User: The target is a bacterial pyridoxamine 5'-phosphate oxidase family protein.

Target sequence: MSDDRQQVLKNIAGLFESQNLAVLSTQKDNQPYSNLVAFASSSDLKYFYFLTPNTTRKYEHLTANPKVSILVHDSQNKADDFYNAVSVTGTGVSEEIDKSMAQKALDLYLKKHPDLKDFSRAPTTAFIRISIKRYFMVNRFQNVVDVKP

Starting minibinder: GRVDVALFFQAAGGLYLVQKYIKDFSPEQLKILIPAMENELEDMKELYEKTKDPKRKADLKEAIEILEKLIAETKKLLAQ

Here is the predicted structure of the unmutated complex.
């Protein structure tokens, strides 16, 4: 049981290391909205980070309802994706965190996305942390695995 | 290169990254970028009209003005 969970979490970590973009799903007034974010995850997979200008639709949605999901995948929309592609959905709760008090998390993010350094410093740029509650991984042969990080 | 500039604009700090790299983009990238910026501008204008908080409304007004100027500059670069 715990060894299987650890292997799934290792596979999830591998996917997150290889991918730079995630689909973020937010909602307001019961209307879902999806967009891309450049993300980084904590090594224990409990936290998922991204930057957003505070002038975006996703930011407004996050202030209205913090329940979100993320989707990370390595599919390239090709025929062999049914055999080789992996996708991971994470569900959780978002919050804006103070960049000055979260320097370790910001350093982790900027190590993955060094081109975003100037963007991270703008006062209108929000730093968002998602506390992940559950992951759902789908891999080859459509195996579905549900784990808590 | 072949980086999808529209996805890059939407996924990260779009406005700040476009300002940083605008002179390095090819005409084909600029043709893709303009509609992405115009869609973001429309979204910002909708949020501006709906937002009641004075600080957020002022931030949106500033972002709208910056993005309008950037769109105009991008169109000038494409026309050259």
């Amino acid at each position: 049981m715990s060894d299987d969970r650890q292997q799934v979490l290792k596979n999830i970590a591998g996917l997150f290391e290889s991918q730079n973009l995630a689909v973020l799903s937010t909602q307001k007034d019961n209307q879902p909205y999806s967009n891309l974010v450049a993300f980084a995850s904590s090594s224990d997979l409990k936290y998922f980070y991204f930057l957003t200008p505070n002038t975006t639709r996703k930011y407004e949605h996050l202030t209205a309802n913090p329940k979100v999901s993320i989707l990370v995948h390595d599919s390239q929309n090709k025929a062999d994706d049914f055999y080789n592609a992996v996708s991971v959905t994470g569900t959780g709760v978002s919050e804006e965190i103070d960049k000055s008090m979260a320097q370790k998390a910001l350093d982790l993010y900027l190590k993955k996305h060094p081109d975003l350094k100037d963007f991270s410093r703008a006062p209108t740029t929000a730093f968002i942390r998602i506390s992940i509650k559950r992951y759902f991984m789908v891999n080859r042969f459509q195996n579905v695995v549900d784990v808590k990080p | 290169g072949r980086v999808d500039v529209a996805l890059f604009f939407q996924a990260a700090g779009g406005l700040y990254l476009v300002q940083k790299y605008i002179k390095d983009f090819s005409p084909e990238q600029l043709k893709i970028l303009i509609p992405a910026m115009e869609n973001e501008l429309e979204d910002m204008k909708e949020l501006y009209e709906k937002t009641k908080d004075p600080k957020r409304k002022a931030d949106l007004k500033e972002a709208i003005e910056i993005l309008e100027k950037l769109i105009a500059e991008t169109k000038k670069l494409l026309a050259q």

Model: All structures here are models, so every effect on binding is a prediction, not a measurement.

User: Binder R56, in helix 4, hydrogen-bonds to the backbone of target N54 and rests against target Y59. Would R56→Y tighten or loosen the grip?

Model: Loosen it, the predictions say. The mutant has no reliable placement on the target. A rigid ring may fit poorly where flexible arginine lay. The starting design remains the parent, meaning the best so far.

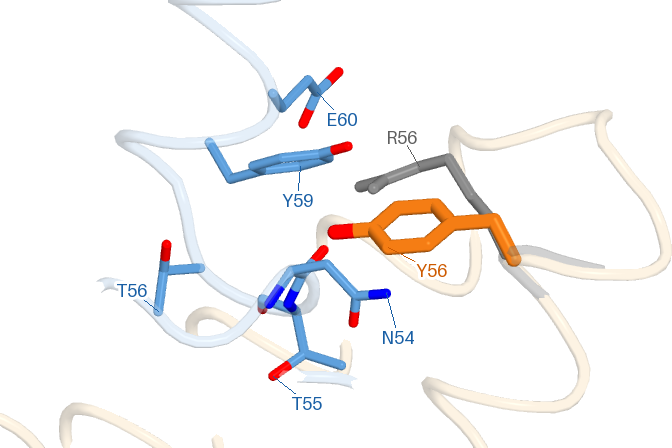
R56→Y, overlaid on the parent's pose near target N54 and Y59, with the old side chain gray, the new one orange and target residues blue. These views use one predicted model apiece and draw its polar contacts as dashes; some don't hold up in repeat predictions, and the text doesn't count them.

User: Binder A11, in helix 1, touches target L36 and V37. If the parent acquires A11→G, which way does binding move?

Model: Downward, most likely, and the model cannot settle on a pose. Glycine removes the contacting methyl group and may also destabilize the helix.

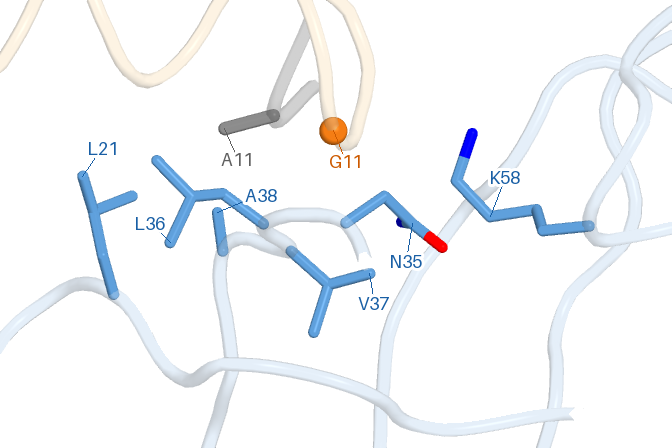
A11→G near target L36, V37 and A38.

User: Would A11→E, at that same contact with target L36 and V37, hurt the grip?

Model: Yes, it is predicted to weaken binding, leaving the docking uncertain. A larger, charged side chain probably suits these greasy neighbors poorly.

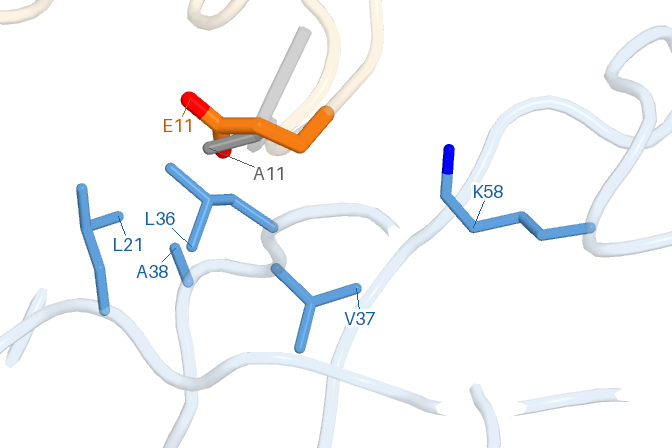
A11→E near target L36, V37 and K58.

User: Predict the consequence of R56→L, replacing the binder arginine that meets target N54 and Y59.

Model: Probably stronger engagement, and this mutant becomes the parent. L56 leans on target N54 without the hydrogen bond, and the pose shifts. Binder L7 gains target N20 and A38, and binder Q10 gains target L36. Meanwhile binder A11 leaves target L36 and V37, and binder L17 leaves target L116. Compact leucine may allow better seating overall.

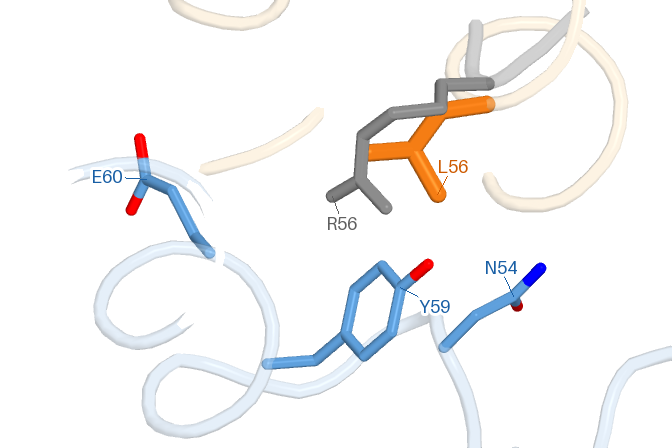
R56→L near target N54, Y59 and E60.

User: Binder A12, in helix 1, sits against target F119. After A12→M, does binding go down?

Model: Yes, the prediction falls sharply, and no dependable pose emerges. Methionine can pair well with an aromatic ring, but there may be too little room here.

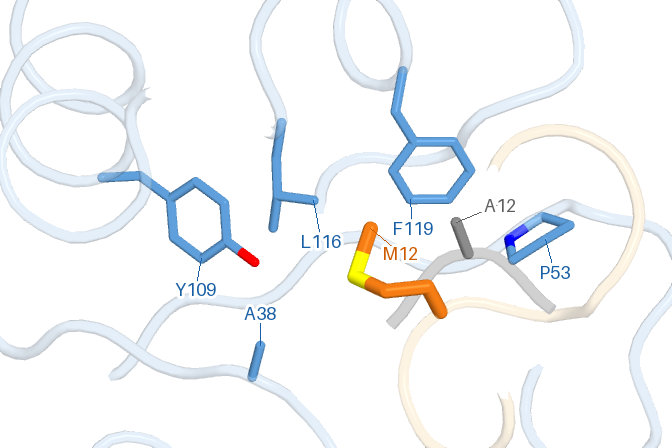
A12→M near target P53, L116 and F119.

User: Binder L7, in helix 1, nestles among target N20, L21 and A38. Where does L7→Y stand relative to the parent?

Model: Far behind in predicted binding, with no convincing placement. This largely nonpolar patch seems to fit leucine better than a long ring with a polar tip.

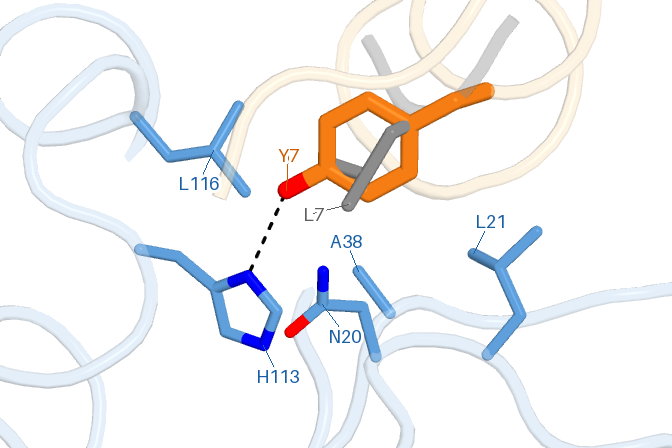
L7→Y near target N20, L21 and A38.

User: Binder E46, in helix 3, forms a salt bridge with target R57. Would E46→T tighten or loosen the grip?

Model: Loosen it greatly, by prediction, and the pose becomes uncertain. Threonine lacks the charge and reach for that bridge, and its branching is less favorable in a helix. Either could contribute.

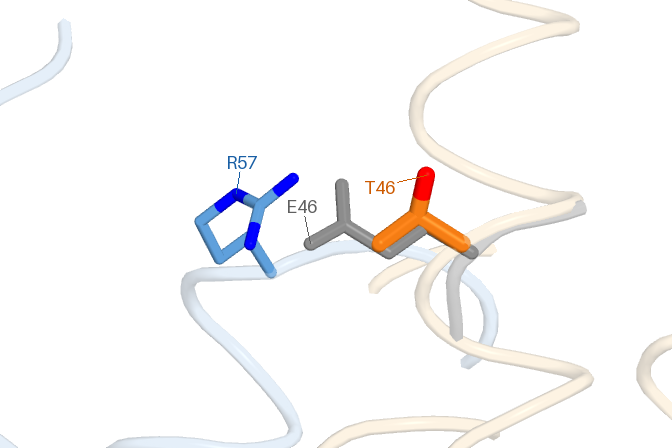
E46→T, overlaid on the parent's pose near target R57.

User: Binder A63, in helix 4, only grazes target T55. If the parent acquires A63→D, which way does binding move?

Model: Steeply downward, most likely, with no trustworthy pose. Even a light contact may leave little space for a carboxylate that needs water or a polar partner.

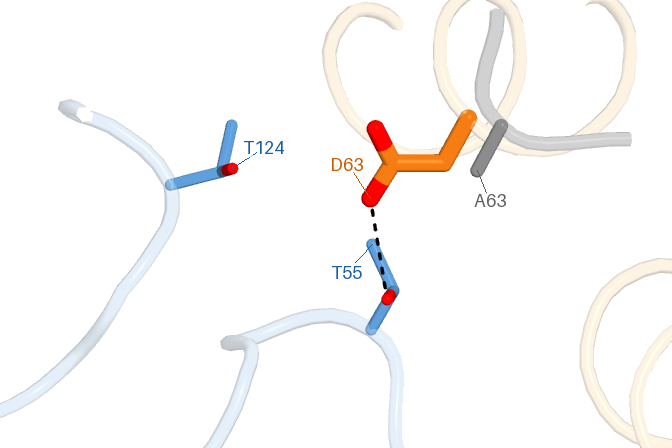
A63→D near target T55 and T124.

User: Binder L60, also in helix 4, presses against target T55. Would L60→Q hurt the grip?

Model: Yes, modelled binding weakens greatly, and the binder finds no clear position. Glutamine is similar in size but polar, which suggests that this target loop prefers a hydrophobic cover.

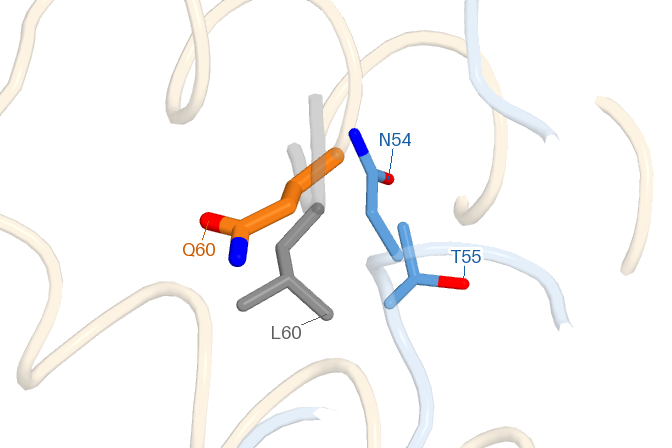
L60→Q near target N54 and T55.

User: In the current parent, binder A11 touches target L116. Predict the consequence of A11→S.

Model: Probably much weaker engagement, without a reliable pose. A hydroxyl may be costly to bury beside leucine. Across the two poses, alanine beats glycine, glutamate and serine, so the position appears to need something small, nonpolar and helix-friendly.

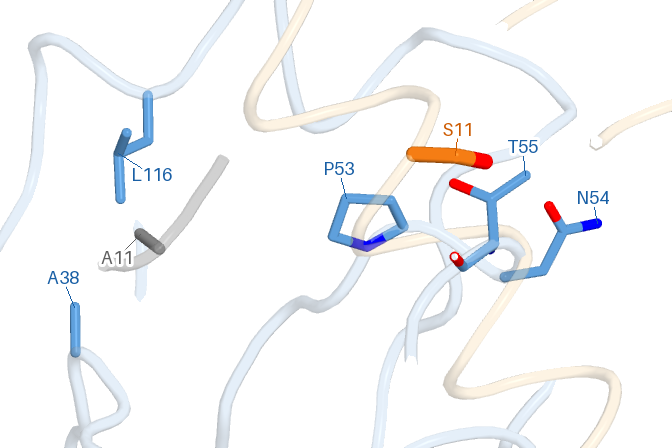
A11→S, overlaid on the parent's pose near target A38, P53 and L116.

User: Binder Q29 in helix 3 and K76 in helix 4 make no lasting contact with the target. After Q29→E and K76→R together, does binding go down?

Model: No, it is predicted to rise, and both changes carry forward. Neither new residue holds onto the target, though binder V3 now meets target D115. The effect may be indirect, through the binder's fold or charge, and cannot be assigned to either change alone.

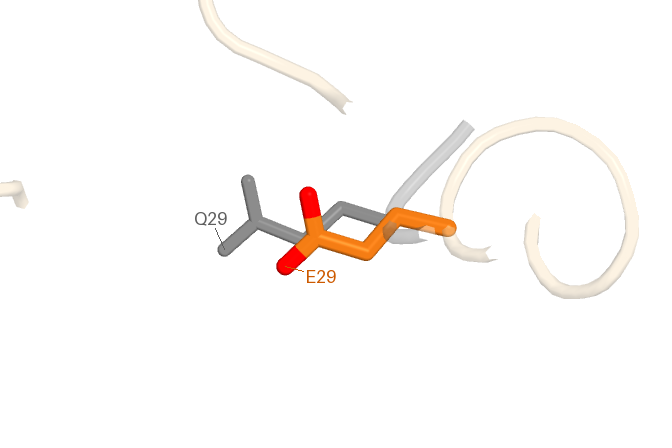
Q29→E, with no target residue close enough to draw.

User: Binder K50, in helix 3, has no persistent target partner. Where does K50→E stand relative to the parent?

Model: Ahead in the predictions, so it becomes the parent. E50 lies near target E60, a pairing of like charges that should repel, so the contacts do not explain the gain.

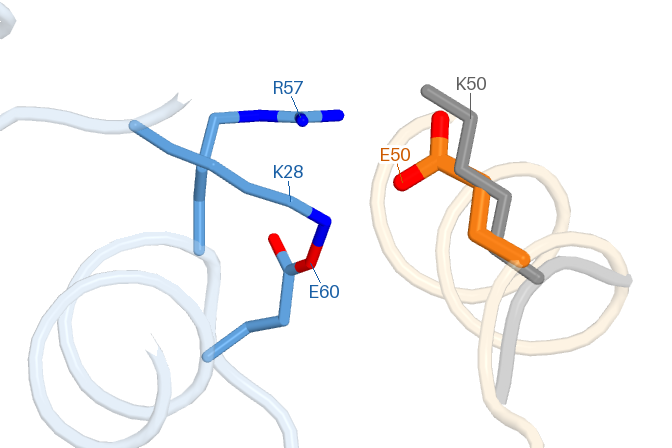
K50→E near target K28, R57 and E60.

User: Binder L56 now touches target N54 and Y59. Would L56→Y tighten or loosen the grip?

Model: Loosen it considerably, in the model. Y56 keeps target Y59 but loses N54. Binder D59 also parts from target T124, and binder L7 from target A38. Tyrosine has now trailed both arginine and leucine here, perhaps because its stiff ring disturbs the seating of helix 4.

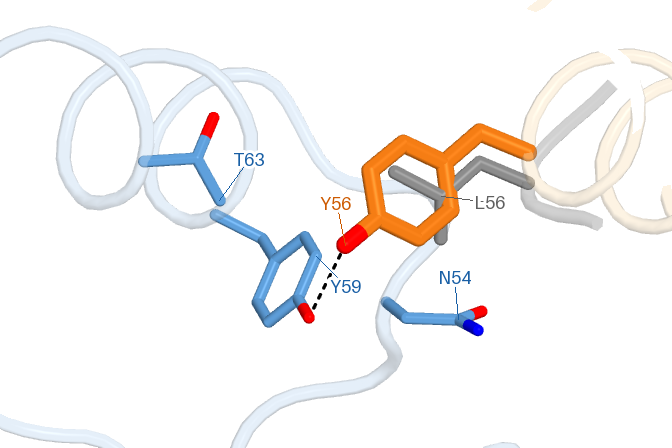
L56→Y near target N54, Y59 and T63.

User: Binder F8, in helix 1, lies against target L116. If the parent acquires F8→Y, which way does binding move?

Model: Upward, most likely, and the change is kept. Y8 preserves the contact with target L116. Its hydroxyl may suit the polar surroundings near target D115, but no new hydrogen bond appears, so the reason is uncertain.

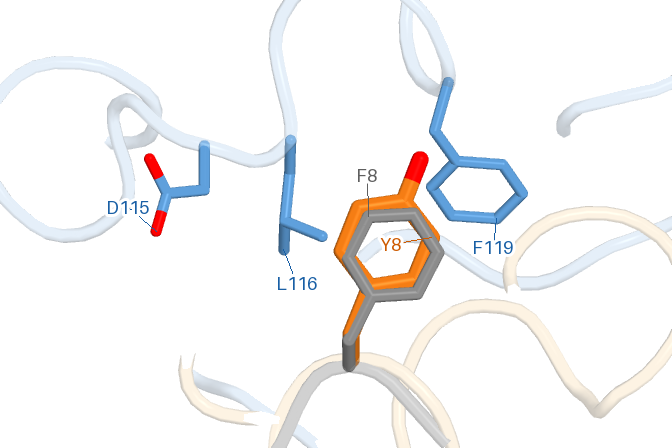
F8→Y near target D115, L116 and F119.

User: Binder L7 touches target N20, L21 and A38, while binder E68 in helix 4 has no regular partner on the target. Would L7→Y with E68→K hurt the grip?

Model: Yes, predicted binding drops a long way. K68 stays clear of the target. Y7 keeps target N20 and L21 but trades A38 for H113, with a hydrogen bond. Binder Y8 bonds to target D115, and binder Y16 reaches target D118. However, binder V3, Q10 and Y16 lose target D115, L21 and P53, respectively. The new bonds apparently cannot make up for disturbed packing. L7→Y is the likelier cause, since it also fares badly alone.

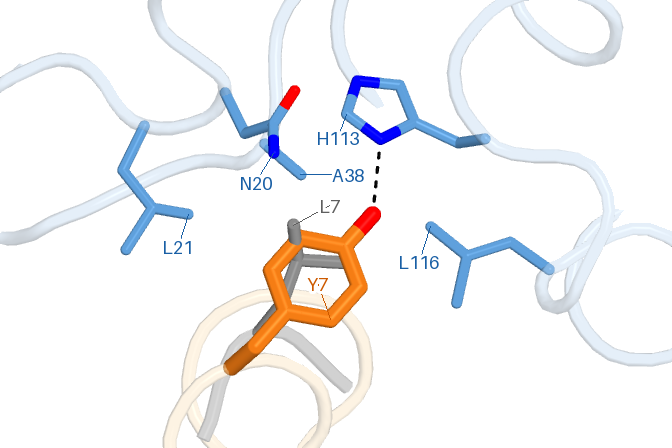
L7→Y near target N20, L21, A38 and H113.

User: Binder L17, in helix 2, no longer keeps contact with the target. Predict the consequence of L17→M.

Model: Probably far weaker engagement. M17 does not engage the target either. Binder Y8 gains target D115, but binder Y16 loses target P53 and its hydrogen bond to T124, and binder L7 loses target A38. Leucine may help hold these binder residues in position.

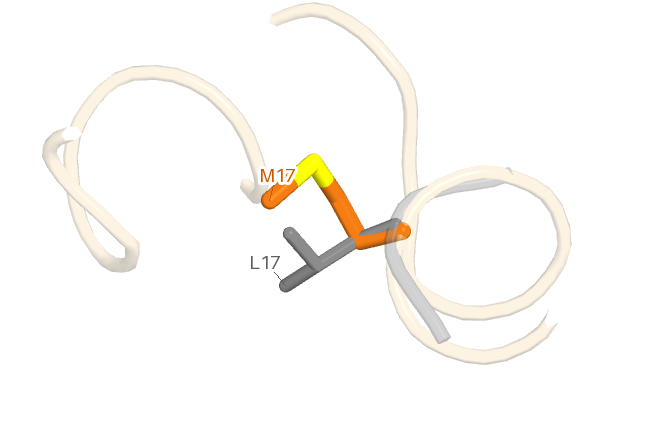
L17→M, with no target residue close enough to draw.

User: Binder A12 touches target F119, and binder D24 in helix 2 makes no stable target contact. After A12→M with D24→S, does binding go down?

Model: Yes, it is expected to fall, so the parent stays. M12 still meets target F119, and S24 remains off the interface. Binder Y8 gains a hydrogen bond to target D115, while binder V3 loses that residue and binder Q10 loses target L21. Methionine may nudge helix 1, consistent with its earlier poor showing, though the role of D24→S is not isolated.

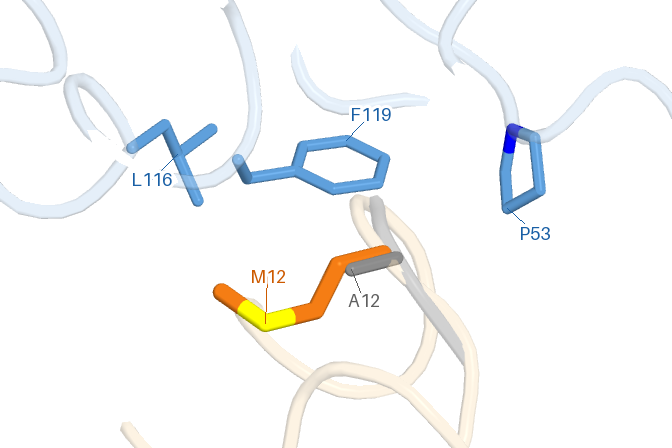
A12→M near target P53, L116 and F119.

User: Which design comes out best, and what does this target want?

Model: The best carries F8→Y, Q29→E, K50→E, R56→L and K76→R. Its predicted binding is far better than the start's, and its interface is modelled with confidence.

Final minibinder: GRVDVALYFQAAGGLYLVQKYIKDFSPEELKILIPAMENELEDMKELYEETKDPKLKADLKEAIEILEKLIAETKRLLAQ

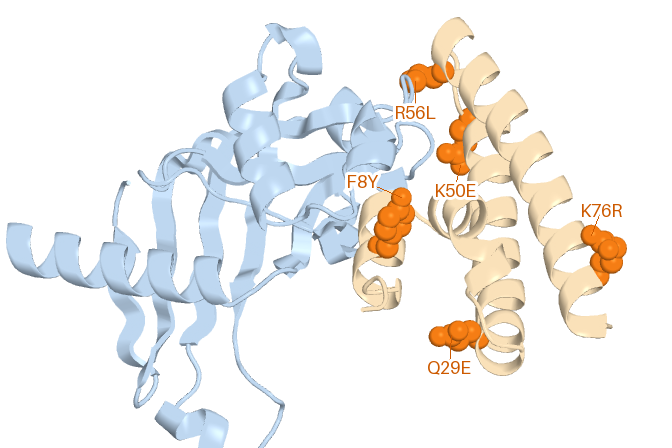
The final complex, with the target pale blue, the binder pale orange and side chains that differ from the start as orange spheres.

In binder helix 1, the predictions favor close, mostly nonpolar packing: leucine at 7 against target N20, L21 and A38, tyrosine at 8 against target L116, and alanines at 11 and 12 against target L116 and F119. In helix 2, binder Y16 touches target P53 and F119 and hydrogen-bonds to T124, while binder K20 pairs with target D118, though neither is varied. Leucine is preferred to methionine at binder 17, even without direct contact.

In helix 3, the models favor an acid at binder 46, which joins binder D43 in salt bridges to target R57, beside the packing of binder L47. In helix 4, they favor leucines at 56 and 60 and alanine at 63, along target N54, T55 and Y59. They also favor binder E50 and the E29 and R76 pair, for reasons the contacts leave unclear.

The predictions argue against tyrosine at binder 7 or 56, extra bulk at 12, glycine at 11, polar replacements at 11, 60 or 63, and losing the acid at 46. They favor preserving the snug fit over adding hydrogen bonds at its expense.